User: My target is arabinose-5-phosphate isomerase from Lactobacillaceae: MFPYEKVTELNGLENEVYAYITKHRDAVENMTIRAVADAAHVSTTTILRFVTKMGYAGFSELKFALKQDRLNQEHQQHPEQYDITVPLADFFRKVTTDDFGALLDKAVDWLAAAREIFTFGIGSSGYLAQYGARYIANTGKLTLPILDPFQPLTNGSDVLADSVFLILSVSGETKEVLDMVSQIRRTPAKVIAVTNRANSPLAHLSDLVIAYYMPEIKNGTLNNTTQVPVVYLLELLGHRLELRESAKRQAHTE

My starting minibinder is: MRLSFEERHELLKELFKEYGVISNDLEEINASEVTSEDDRRTILEYGYDNMPFEAKREYERRA

Predicted starting complex, target first:
Amino acid sequence: MFPYEKVTELNGLENEVYAYITKHRDAVENMTIRAVADAAHVSTTTILRFVTKMGYAGFSELKFALKQDRLNQEHQQHPEQYDITVPLADFFRKVTTDDFGALLDKAVDWLAAAREIFTFGIGSSGYLAQYGARYIANTGKLTLPILDPFQPLTNGSDVLADSVFLILSVSGETKEVLDMVSQIRRTPAKVIAVTNRANSPLAHLSDLVIAYYMPEIKNGTLNNTTQVPVVYLLELLGHRLELRESAKRQAHTE
Amino acid sequence: MRLSFEERHELLKELFKEYGVISNDLEEINASEVTSEDDRRTILEYGYDNMPFEAKREYERRA
């Protein structure tokens, strides 16, 4: 959570934030940055400096990490009580918000304008990329999965100028995914990431990020984090894209 | 004329929403209460550093 070597670099006000958060971990999960600032008698900027020094992208990322740590401890104590229904319900509620809707509208605008849509992922995300490509192809858009993580794309030509890549990765840290996106970044193509967290190497290389924030579940080297949100998002994108494509067909008919 | 701090803060919030940065941190900061140059720089750097590639390019065009 908070590496001791980084804690030694905190100034006096940042140490007040450290002391407050470590003493009130459960409460902080549900507090705004302003509420914590008020309670610790510091500015919101002091909190941003603290969380950045600790290696988090921001206060929201720290809250996600605190919640993840608590859920992991609860899983270790009571593995028979594994239940993702509440996190999934929270995700489905979030998807109905205006802000999330606007995010999806931007993604759909790019998909509708694309000449080609490519999907890509590794492992189970690779199978979801194949599913997503097939689902989205029902709209009439040329949509193809990339199956080979070593598939060469181009030598930087403009052939991909009107292409959109839909990249699926739970962690956003998978080497083969990052290698593929690095190739894409040498072209004019757009990258939409569907990933568990907005702060990852994949997210920072992407043009648009759809993050779904499910609790991470790992069993040794296996990642058992649910991908139900990914299936839902792929189908939602397909449905919204069909509305765009249907409107285009009606505009072309007399 | 370059954008003011308040205008840059609003632009960063807009770009967070538009490009998929799911964070309430900027929205929960009251820009009118931030008067220190160091604090203003901290907020703007946080916003910029947390944006995807295309959002950074858009910010650079508009700021």

How does it sit on the target?

Reply: It has four helices, but no reliable placement on the target. All structures and outcomes here come from computation rather than experiment. Each step is compared with the working design, the best so far.

User: What happens with K17R, Y46S and M51Y?

Reply: The predicted effect is negative. The changes keep a positive charge in helix 1, remove a ring from helix 3 and add one to a loop. Neither design docks convincingly, so contacts cannot explain the result.

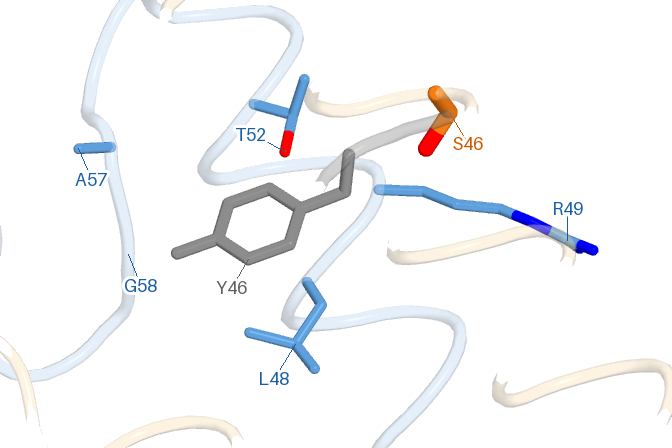
Y46S near target L48, A57 and G58, with the old side chain gray, the new one orange and target residues blue. Dashes in these pictures mark polar contacts in a single prediction; the discussion ignores those that don't recur across predictions.

User: And N50W with F53Y?

Reply: This scores below the start, which stays. Both side chains, in helices 3 and 4, grow larger, but the placement remains uncertain, and so does the cause.

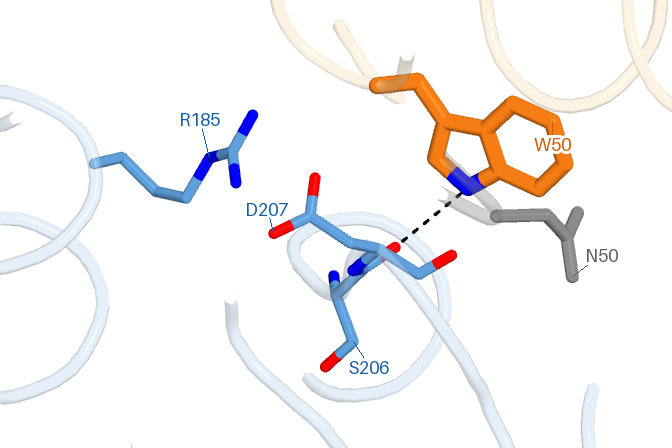
N50W near target R185, S206 and D207, with the old binder laid onto the new pose.

User: What about E54S?

Reply: Predicted affinity rises, and this becomes the working design. The binder now has a defined pose, with S54 in helix 4 resting against target D207 and hydrogen bonding to it. Glutamate probably repels that aspartate, whereas a small hydroxyl can partner it.

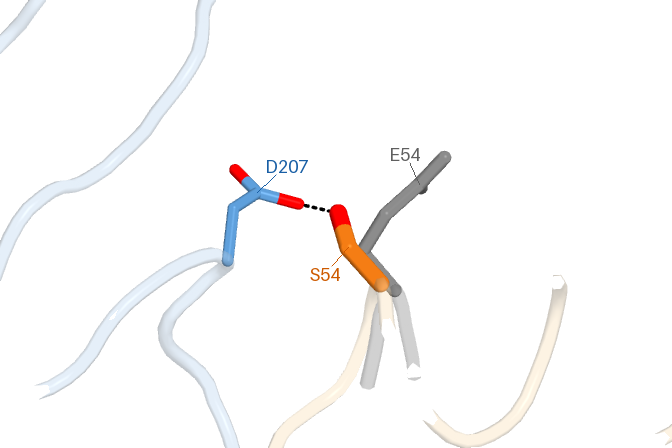
E54S beside target D207.

User: How do N24S, I43V and Y46W fare?

Reply: They are predicted to be advantageous, and all carry forward. In helix 3, W46 keeps tyrosine's packing against target L48, A57 and G58 and adds a hydrogen bond to the A57 backbone. Binder positions 24 and 43 still only graze the target, while binder D25 gains contact with target S60. Tryptophan's new bond may help, but its share is not isolated.

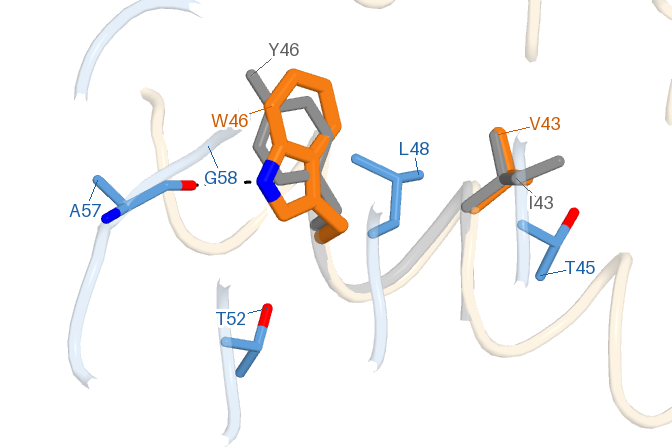
Y46W and I43V near target T45, L48, A57 and G58.

User: What do Y19G, E45R and Y48F do?

Reply: Predicted affinity falls sharply. In helix 1, glycine keeps the backbone hydrogen bond to target V209 but loses tyrosine's packing against target K106 and L208. Binder E18 also loses its salt bridge to that lysine. Binder positions 45 and 48 make no lasting contact either way, so the missing ring is the likeliest cause.

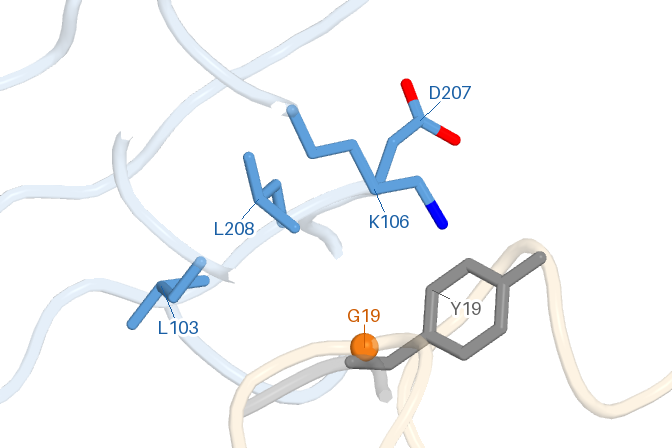
Y19G near target K106 and L208.

User: And E28I alone?

Reply: That is expected to be a much weaker binder. In helix 2, E28 lies against target T32 and hydrogen bonds to the backbone of target I33. Isoleucine touches I33, but its side chain cannot hydrogen bond, suggesting that this spot prefers a long polar group.

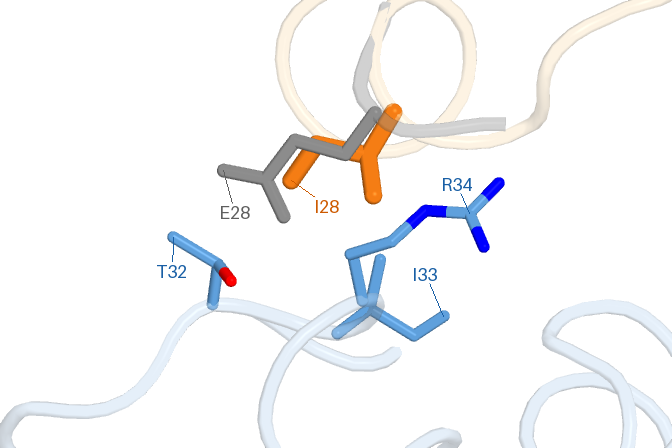
E28I beside target T32, I33 and R34.

User: What about V21Y with I29H?

Reply: The pair scores far below the working design, and the pose becomes uncertain. Both sit in loops, where V21 brushes target A198 and I29 rests on target L48. Extra bulk at 21 or a polar ring against leucine could be responsible.

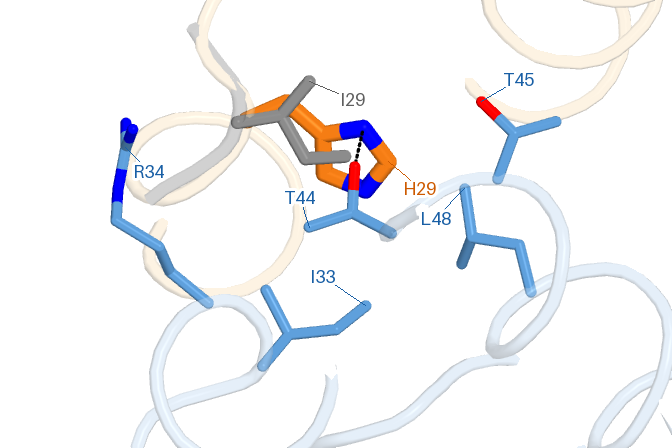
I29H near target I33, T44 and L48.

User: How about S24T, D39T and V43L?

Reply: They are predicted to be very damaging, leaving no dependable pose. D39 in helix 3 contacts target T45 and forms a salt bridge with target R49, which neutral threonine cannot replace. That loss may matter most, since binder S24 and V43 hardly reach the target, though larger replacements could crowd it.

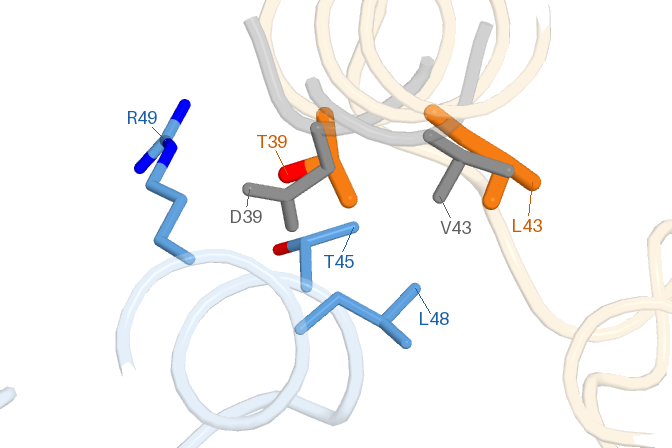
D39T and V43L near target T45, L48 and R49.

User: What comes of E18A, S23Y and E28D?

Reply: Predicted affinity falls. Alanine gives up the salt bridge to target K106, and tyrosine finds no stable partner where serine skims target S60. The shorter D28 still meets target T32 but misses the backbone bond to target I33. Either lost polar contact could contribute.

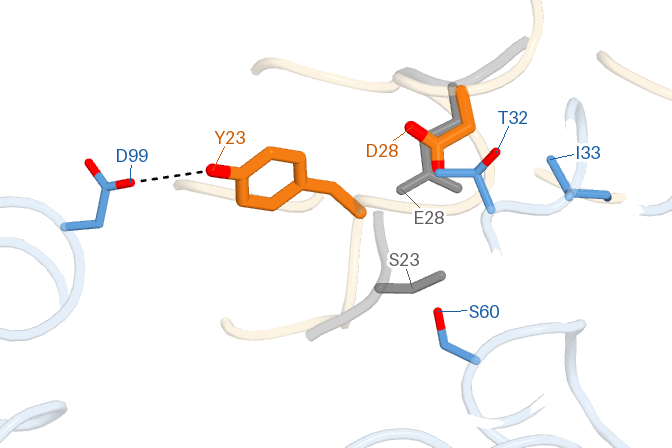
E28D and S23Y with target T32, I33, S60 and D99.

User: And Y19G with S23F?

Reply: The predicted effect is strongly negative. Glycine loses both the packing against target K106 and L208 and the backbone bond to target V209. F23 only grazes target D99, whose salt bridge with binder K17 disappears. Losing the tyrosine plausibly loosens helix 1, though F23 may share the blame.

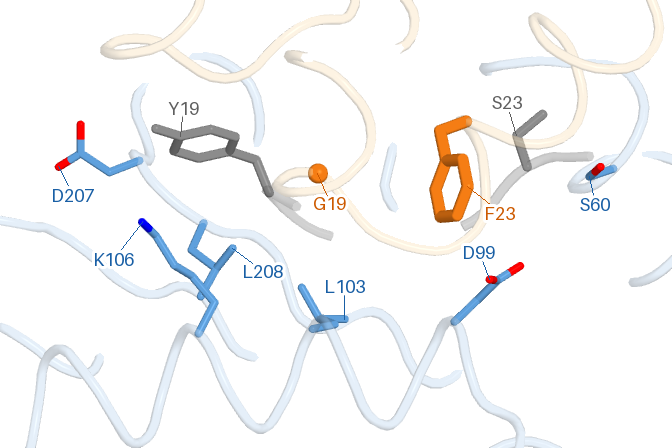
Y19G and S23F with target S60, D99, K106 and L208.

User: What do K17N, S24L and I29T do?

Reply: This variant is expected to bind far more weakly, and cannot be placed reliably. It removes the charge that pairs with target D99, adds bulk near target S60 and makes the partner of target L48 smaller and more polar. Any of these might unsettle the interface.

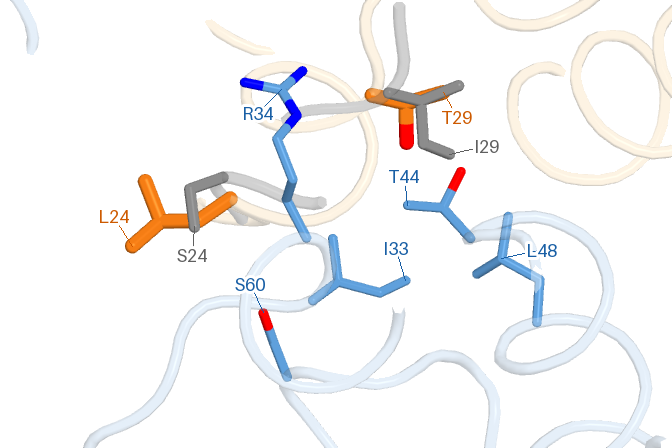
I29T and S24L with target L48 and S60.

User: How do E33W, V34G and D38A fare?

Reply: Predicted affinity falls steeply, again without a clear pose. In the working design, loop residue E33 forms a salt bridge with target R34, V34 brushes target T45, and the backbone of D38 bonds to target R49. Removing acids near two arginines may hurt, as may a more flexible loop.

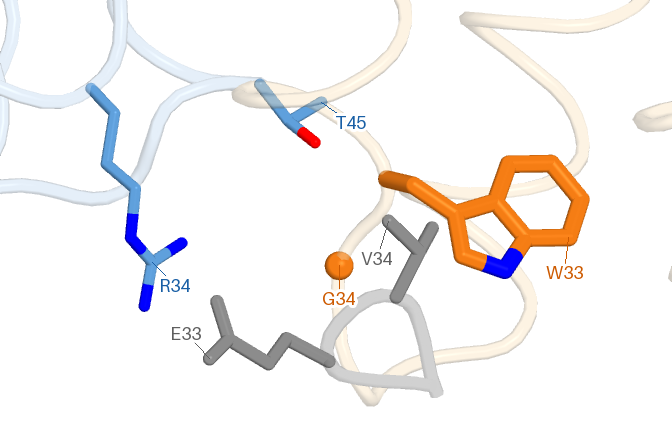
E33W and V34G near target R34 and T45, with the variant laid onto the earlier design's pose.

User: What about I22D with F53I?

Reply: The predicted effect is positive, and both join the working design. In helix 4, I53 keeps contact with target R185 and the backbone bond to target S206, adds packing against target L205 and loses a backbone bond to target H204. Loop position 22 gives up its packing against target F100, A211 and Y213.

Elsewhere, binder S24 gains a hydrogen bond to target S60 and binder P52 meets target D207, but binder E28 loses its hydrogen bond and binder R57 nears the like-charged target R185. These mixed contacts do not clearly explain the gain.

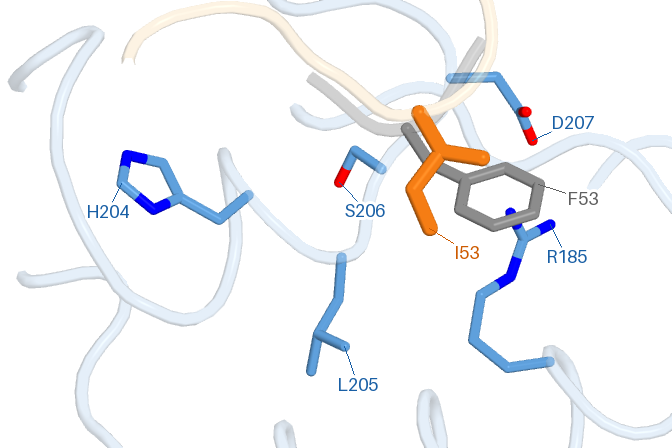
F53I near target R185, H204, L205 and S206.

User: And K17I, G20Q and V21I?

Reply: This scores below the working design. I17 cannot keep the salt bridge to target D99. In the loop, Q20 gains packing against target D99, F100 and L103, while I21 loses a faint contact with target A198. Binder Y19 loses its contact with target W110 and backbone bond to target V209. The losses apparently outweigh even a new salt bridge from binder R57 to target D207.

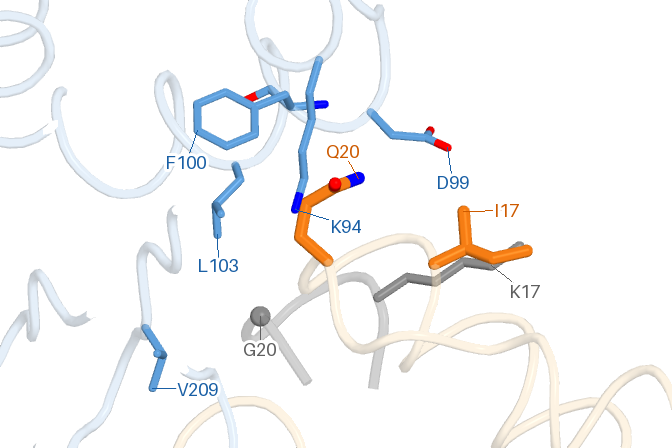
G20Q and K17I near target D99, F100 and L103.

User: What happens with K17E, Y19G and A55D?

Reply: They are predicted to be highly damaging. The salt bridges to target D99 and K106 vanish, along with tyrosine's packing against target K106, W110 and L208. Binder position 55 has no persistent contact before or after, so the reversed charge and missing ring are the likelier causes.

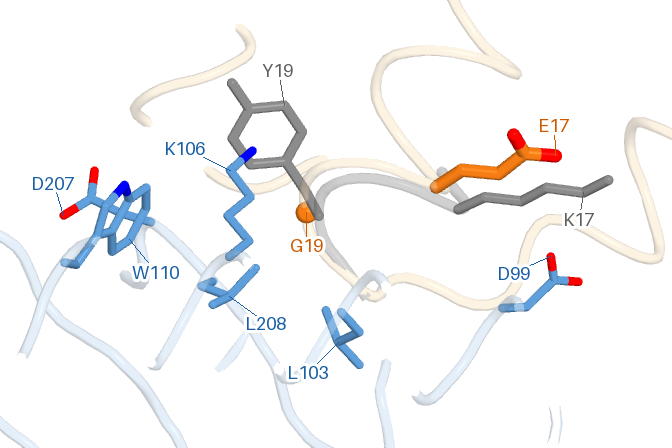
Y19G and K17E near target D99, K106, W110 and L208.

User: Which design ranks highest?

Reply: The one carrying I22D, N24S, I43V, Y46W, F53I and E54S. It scores far above the start and has a confidently predicted interface: MRLSFEERHELLKELFKEYGVDSSDLEEINASEVTSEDDRRTVLEWGYDNMPISAKREYERRA

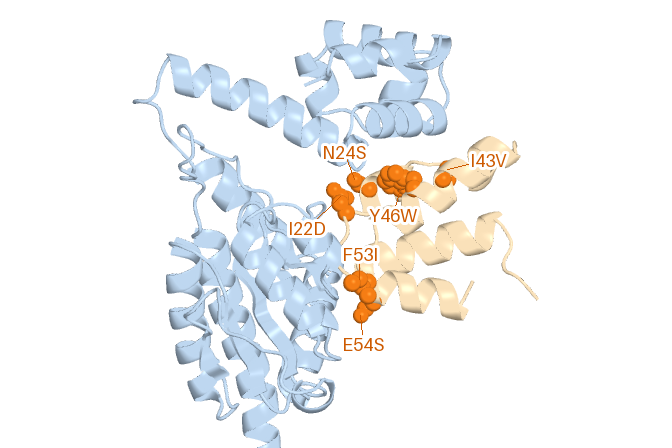
The final complex, with the target pale blue, the binder pale orange and side chains that differ from the start as orange spheres.

User: What does this target want from a binder?

Reply: Single changes give the clearest evidence: the predictions favor serine over glutamate at binder position 54, facing target D207, and glutamate over isoleucine at 28, beside target T32 and I33.

Grouped changes suggest an aromatic Y19 against target K106, W110 and L208, hydrophobic I29 and W46 on target L48, and I53 on target L205. They also support binder K17, E18 and D39 pairing with the opposite charges of target D99, K106 and R49, while binder S24 and D25 hydrogen bond to target S60.

The predictions argue against glycine at 19, an acid at 54, polar replacements at 29 and removing the charges that form those salt bridges.